The binder covered a surface of the acyl-CoA thioesterase YigI made up of an N-terminal helix, a neighbouring helix and the edge of a strand. All structures and binding outcomes described here were computed, not measured.

Target sequence: MSDLLELGRWSLSQQPFSCLMETKFEKAEKGDVVLSLDVRDEFKQNYGAVHGGVISYMIDVGLAYAAASEIRDCVTSELKINYLRPAVGEKIVARAKSIHVGSRQVVCECQVFSRHAEEEILVAIGIGTVNRVTDNRQN

Starting binder sequence: GKTASELFFEALRAYLEKDNEKAISVLEELLEKIEKELGPKLSESEKKELKKAKKIVKKVKNDEDLRTIIKLAMKILAENGDDEISPFLYVQQ

Predicted starting complex, target first:
Amino acid sequence: MSDLLELGRWSLSQQPFSCLMETKFEKAEKGDVVLSLDVRDEFKQNYGAVHGGVISYMIDVGLAYAAASEIRDCVTSELKINYLRPAVGEKIVARAKSIHVGSRQVVCECQVFSRHAEEEILVAIGIGTVNRVTDNRQN
Amino acid sequence: GKTASELFFEALRAYLEKDNEKAISVLEELLEKIEKELGPKLSESEKKELKKAKKIVKKVKNDEDLRTIIKLAMKILAENGDDEISPFLYVQQ
């Protein structure tokens, strides 16, 4: 297990909502992270697919951690989500990457997959902006 | 010998693997190394926090105690120039 993955798992374990969701940090490289969760009945909407709110959470956490692997102090400014297909598998996987690392912000993308057995289907995509919190012009 | 950064990751790995006895032992060594190498550079607030953590590590009662020590060590090392520990430090969603 790499040092970066260990830091990511620690950071995730400090987030109460991610602990409630039982989210796992699967891969951590600078600008390239993978998170997952196991689908529970509480995550499903009334027709059996995973609720869009759970998908939105996975994109939000994926974008934040992709950015946080690049910069130290960050907060999500905005995100846009496109829901593409129903998520009907037993695991949700978010693959997030930084696209652009600027002086004040990081732009990231995230793809969310529904996994059933060994098959993954793309169910959503997102793009977002994460801002640095610390103003380093005074340093 | 091991650097403070190497000790931190050893402790963190032990904690994540649920080996609390090893995590405690390595954290104790880490806190002594931080004090020895960074002590003169620490702020008064950081010195106070380090002293508190050194007391807690000698009598860990629960998981929260371990998390407190790890969080303190991480913050001190990152704020005092350890770039290997800076990723994921302050994530807000």

Helices 1 and 4 of the 93-residue minibinder lay around target W10, while its tail ran between the target helices and along the strand at C74–T76. Each round introduced mutations into the reference, the best binder up to that point.

## Round 1: F9K and M74Q

F9, on binder helix 1, had packed against target D3 and L7, and M74, on helix 4, against target W10. Predicted recognition of the target was greatly improved, and this variant became the reference. K9 formed a salt bridge with D3, and Q74 hydrogen-bonded to W10. Both plausibly suited polar groups that had faced hydrophobic side chains, though their contributions were not separated.

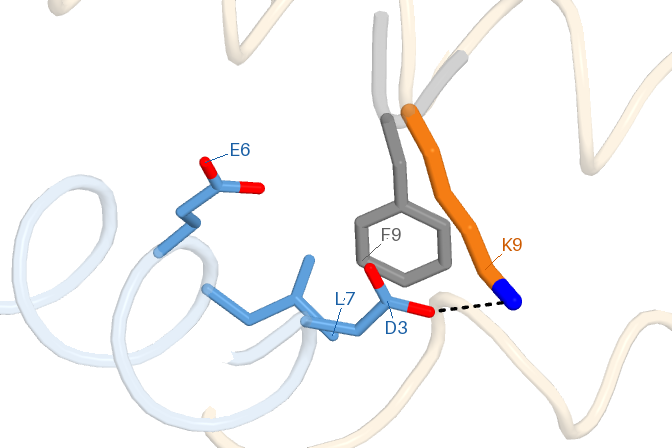
F9K near target D3, E6 and L7, with the old side chain gray, the new one orange and target residues blue. Each close-up shows one of several predicted models, with close polar atoms joined by dashes; only those that persist from model to model count as bonds in the text.

## Round 2: Q74M and Q92N

Binder Q74 had hydrogen-bonded to target W10, and Q92 had paired its backbone with target C74 and T76. The predicted binding outlook was strongly negative, so the reference stood. M74 only packed on W10, and N92 bonded to the C74 backbone but lost the strand pairing. Either loss could have mattered.

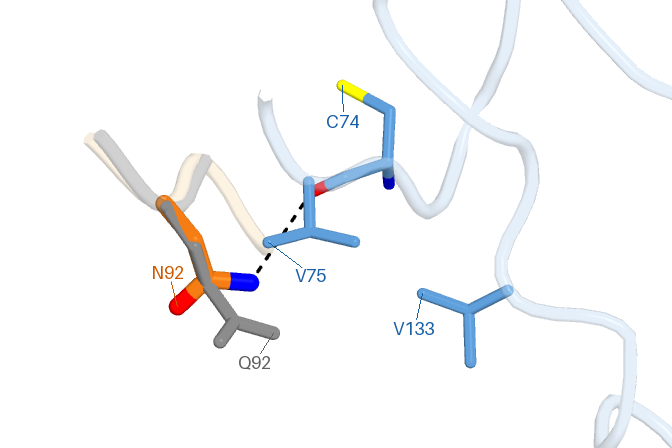
Q92N beside target C74, V75 and V133.

## Round 3: K75R, Y90N and Q92N

Binder K75 had made no steady contact, while Y90 had packed on target D73 and, like Q92, paired with the strand. The mutations were predicted to make the binder more potent, and all were carried forward. N90 added a hydrogen bond to D73, N92 bonded to target C74 while keeping the pairing, and R75 stayed free. Short amides seemed to suit this edge, which cast suspicion on Q74M in round 2.

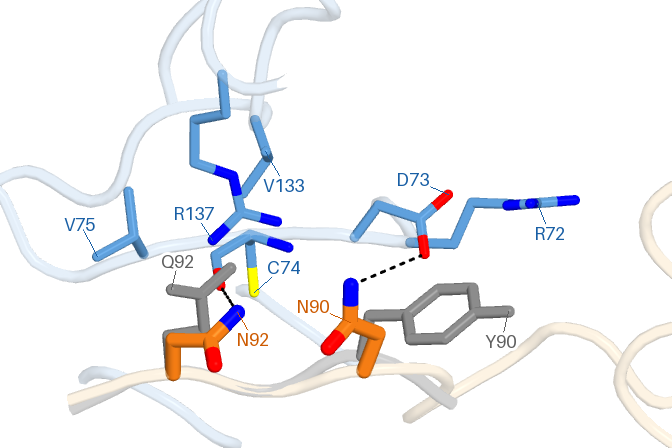
Q92N and Y90N along target R72–V75, with V133 and R137.

## Round 4: R67Q and F88L

Binder R67 had packed on target W10 and hydrogen-bonded to S13. Binder F88 had filled a pocket including target L4, L7, F25, V33, Y65 and A68. Modelled recognition was far poorer, and the variant was dropped. The pose shifted, with Q67 bonding to target Q14 instead and L88 falling short of F25 and V33. Leucine probably underfilled the pocket.

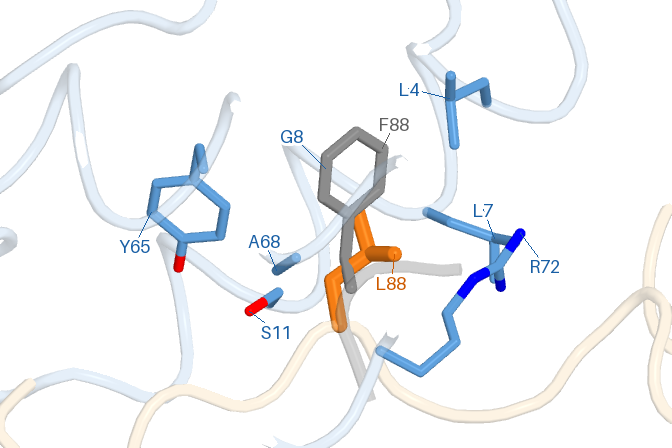
F88L among target L4, L7, G8, S11, Y65, A68 and R72.

## Round 5: K9Y and Q74Y

Binder K9 had formed a salt bridge with target D3, and Q74 a hydrogen bond with target W10. The computed outlook for binding was strongly negative, and neither mutation was kept. Both tyrosines packed on target L7, but the added packing apparently could not replace the lost polar bonds.

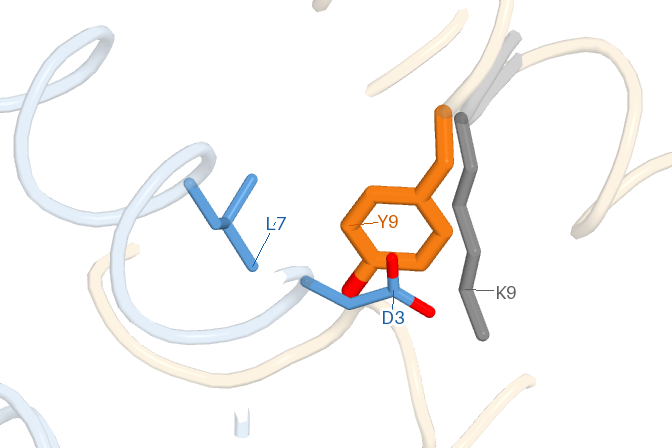
K9Y beside target D3 and L7.

## Round 6: Q74I, E79S and S86N

Binder Q74 had bonded to target W10, E79 had formed a salt bridge with target R72, and S86 had grazed that arginine. The set was expected to leave the binder far less potent and was discarded. No reliable pose emerged, although isoleucine could not have made the hydrogen bond, nor serine the salt bridge.

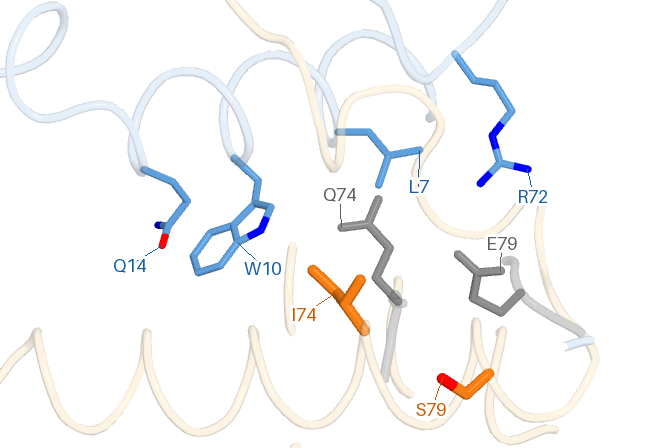
Q74I and E79S with target L7, W10, Q14 and R72.

## Round 7: R13H, F88V and N92F

Binder R13 had formed salt bridges with target D3 and E6, F88 had filled the pocket, and N92 had paired with the strand. Predicted recognition fell far below the reference, which stayed. H13 hydrogen-bonded to E6 but lost the salt bridges, and V88 missed target F25 and V33. F92 reached target V133 and R137 but lost pairing with T76. The cost was probably shared.

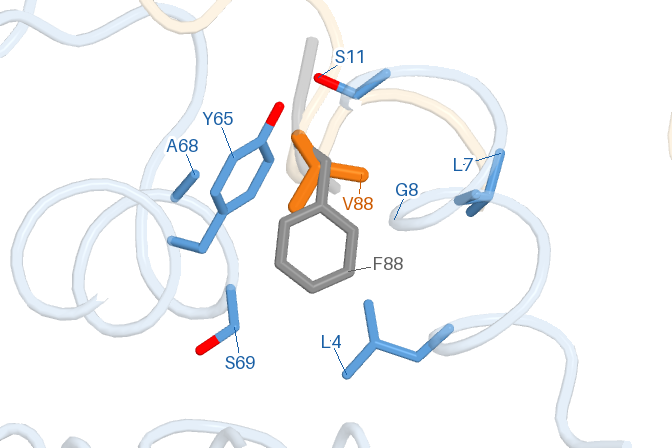
F88V among target L4, L7, G8, S11, Y65, A68 and S69.

## Round 8: L12D and P87F

Binder L12 had packed on target E6, L7 and W10, and P87 on target L4 and L7. The predicted binding outlook was strongly unfavorable, and the reference held. The complex could not be modelled with confidence. Aspartate may have been ill suited to a hydrophobic patch beside E6, and losing proline may have loosened the tail.

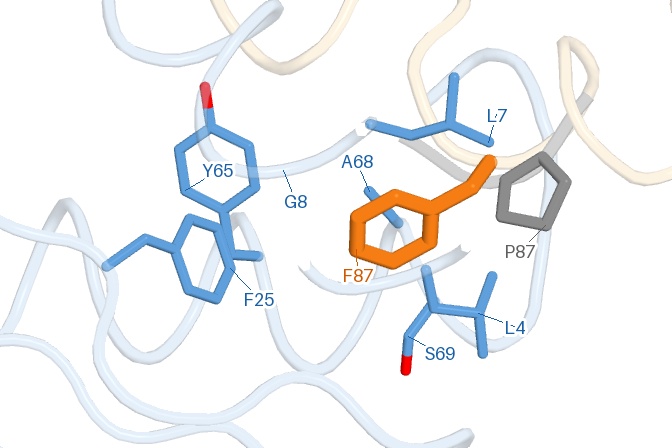
P87F with target L4, L7, G8, F25, Y65, A68 and S69.

## Round 9: L12Y and A78M

Binder L12 had sat against target E6, L7 and W10, and the backbone of A78 had hydrogen-bonded to target R72. The pair was predicted to weaken binding greatly and was set aside. Again the placement was uncertain, so crowding by the larger side chains was only a guess.

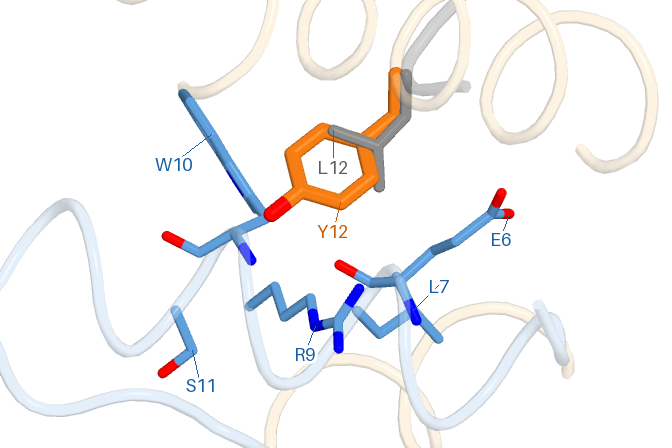
L12Y laid onto the reference pose, near target E6, L7, R9, W10 and S11.

## Round 10: A78Q, N90Y and N92L

Binder A78 had bonded to target R72 through its backbone, while the N90 and N92 side chains had bonded to target D73 and C74. Computed recognition was much poorer, leaving the reference unchanged. Q78 hydrogen-bonded to R72, but binder E79 lost its salt bridge there. Y90 and L92 kept the backbone pairing without the side-chain bonds, suggesting that pairing alone was not enough.

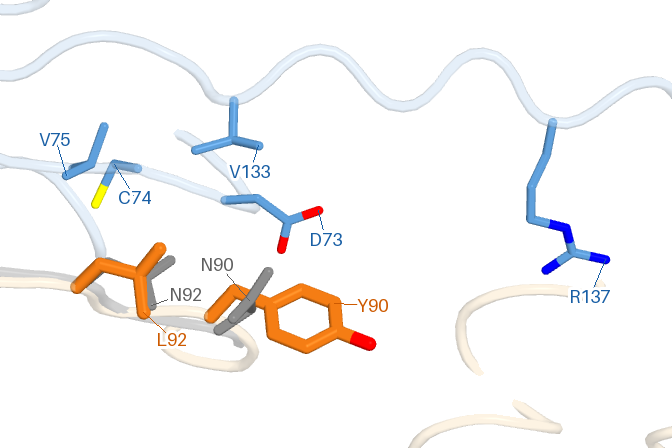
N92L and N90Y along target D73–V75, with V133 and R137.

## Round 11: R13K, K71L and Q74Y

Binder R13 had bridged target D3 and E6, K71 had packed on target Q14, and Q74 had bonded to target W10. The modelled binding outlook was strongly negative, and nothing was retained. No dependable pose was available to explain it. Lysine preserved the charge at 13, whereas Q74Y had already featured in a large predicted loss.

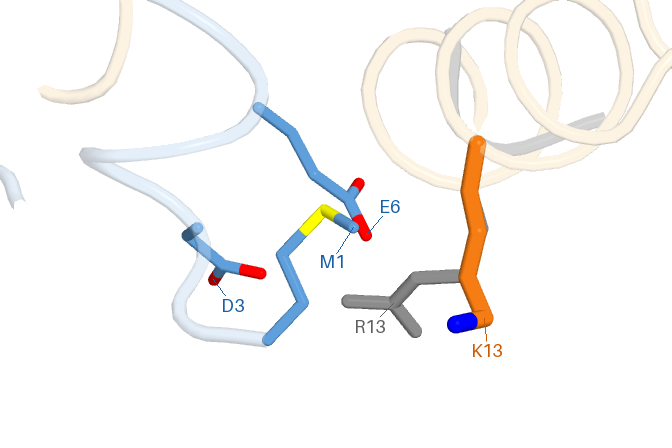
R13K near target M1, D3 and E6.

## Round 12: L12W, P87A and F88Y

Binder L12 and P87 had packed on the target's N-terminal helix, with F88 in the adjoining pocket. These mutations were expected to reduce potency sharply and were not adopted. W12 kept leucine's partners, but A87 only brushed the target, and Y88 lost target A28 and V33. Thinner packing and a hydroxyl in a hydrophobic pocket were both plausible causes.

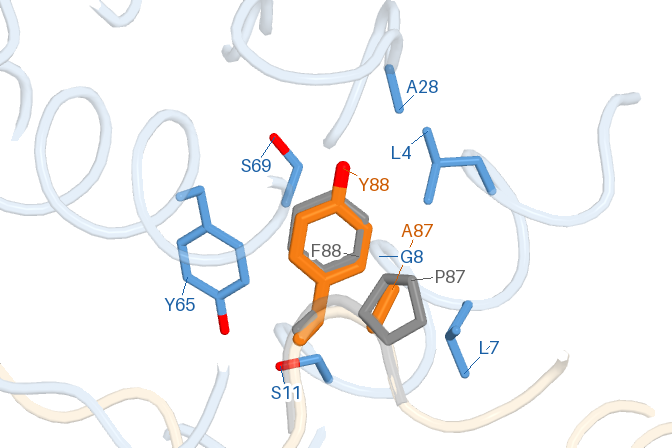
F88Y and P87A among target L4, L7, G8, S11, A28, Y65 and S69.

## Round 13: R13L and E79L

Binder R13 had formed salt bridges with target D3 and E6, and binder E79 with target R72. Predicted recognition was poorer, so the reference remained. L13 still packed on E6, while L79 hardly reached R72. The missing charge pairs were the likely cause.

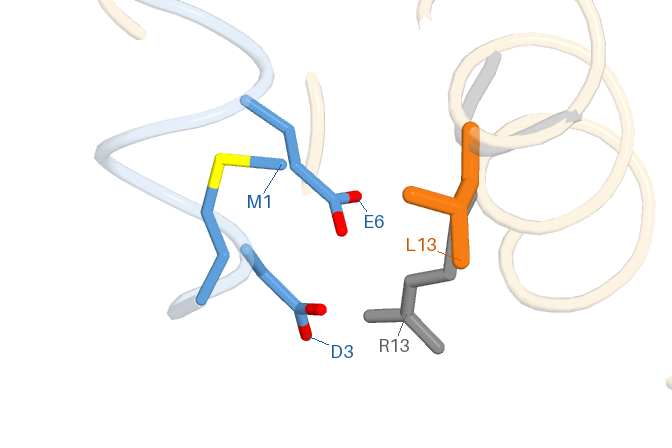
R13L near target M1, D3 and E6.

## Round 14: I85Y and V91Q

Binder I85 had grazed target L7, and V91 had packed on target A64, Y65 and A68. The outlook for binding was predicted to be much worse, and the variant was dropped. Y85 stayed peripheral, while Q91 kept valine's contacts and added a hydrogen bond to Y65. These contacts did not explain the result, though binder A78, P87 and F88 each lost a partner.

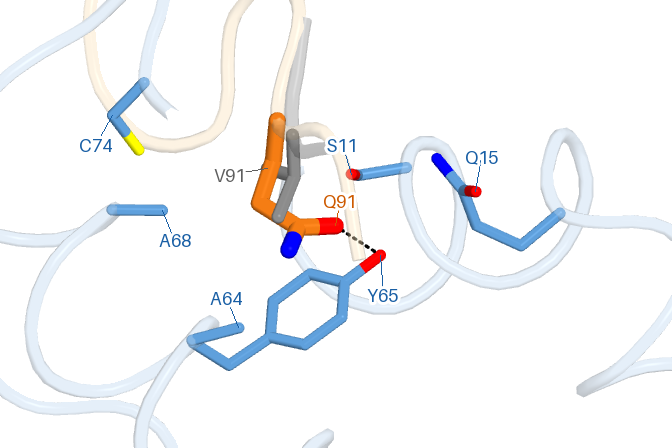
V91Q among target S11, Q15, A64, Y65, A68 and C74.

## Round 15: F88W and V91Y

Binder F88 had occupied the pocket, and V91 had lain on the target's A64–A68 stretch. The pair was predicted to make the binder far less potent and was not kept. W88 lost target A28 and V33 and its backbone bond to A68, while Y91 moved to target D73, V75 and V133. The extra bulk probably pushed the tail out of register.

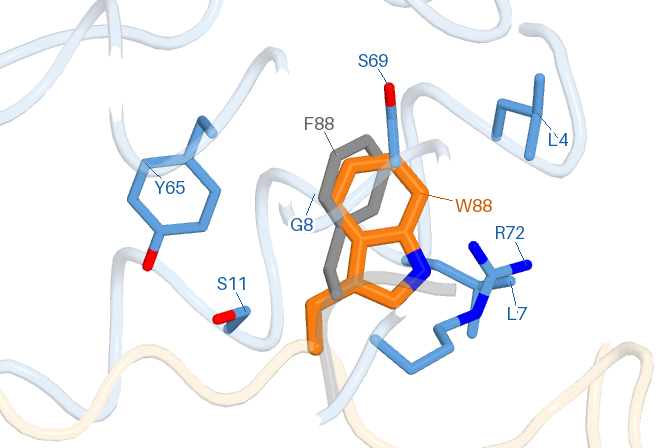
F88W among target L4, L7, G8, S11, Y65, S69 and R72.

## Round 16: E49D and E79D

E49, on binder helix 3, had made no steady contact. Binder E79 had formed a salt bridge with target R72 but lay near the like charge of target D73. Predicted recognition improved, and this variant became the reference. D79 kept the bridge without the close approach to D73, which now paired with binder R75, although R75 also neared R72. Reduced repulsion was a reasonable inference, but a contribution from D49, still out of contact, could not be excluded.

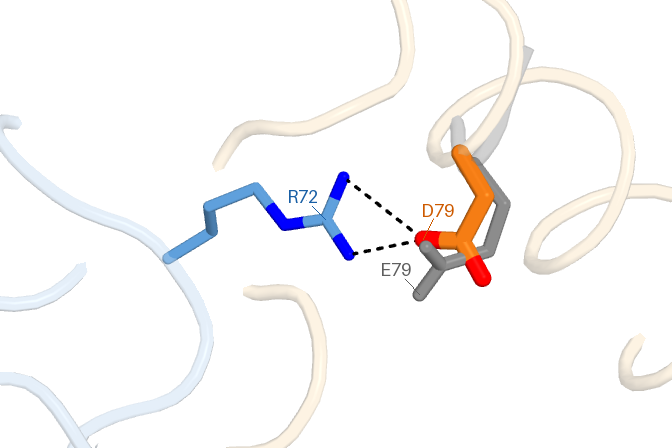
E79D beside target R72.

## What the target wants

The round 16 design was the best overall, predicted to bind far better than the start, with a confidently modelled interface. It carried F9K, E49D, M74Q, K75R, E79D, Y90N and Q92N.

Final binder sequence: GKTASELFKEALRAYLEKDNEKAISVLEELLEKIEKELGPKLSESEKKDLKKAKKIVKKVKNDEDLRTIIKLAQRILADNGDDEISPFLNVNQ

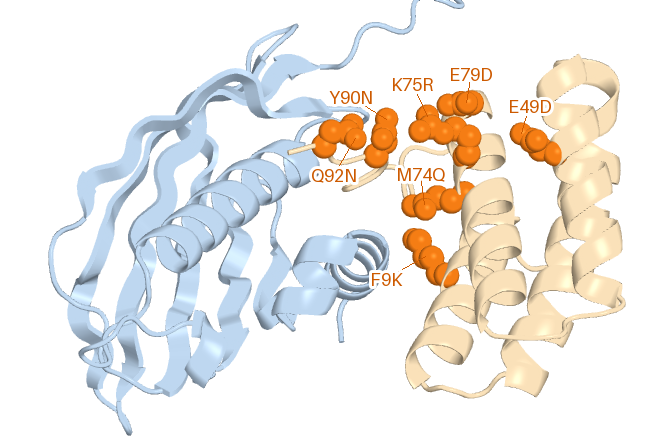
The final complex, with the target pale blue, the binder pale orange and side chains that differ from the start as orange spheres.

Mutations always came in groups, so individual preferences remain inferences. The predictions favor a hydrophobic core of binder F88 in the pocket, P87 and L12 against the target's N-terminal helix, and compact V91 on target A64, Y65 and A68. Around it, they favor positive side chains at binder 9 and 13 facing target D3 and E6, glutamine at 74 bonding to target W10, and a short acid at 79 facing target R72. Asparagines at binder 90 and 92 suit the target strand, adding side-chain bonds to the backbone pairing.

The predictions argue against resizing the ring at binder 88, adding bulk or charge at 12, enlarging 91, or trading the surrounding salt bridges and hydrogen bonds for hydrophobic packing.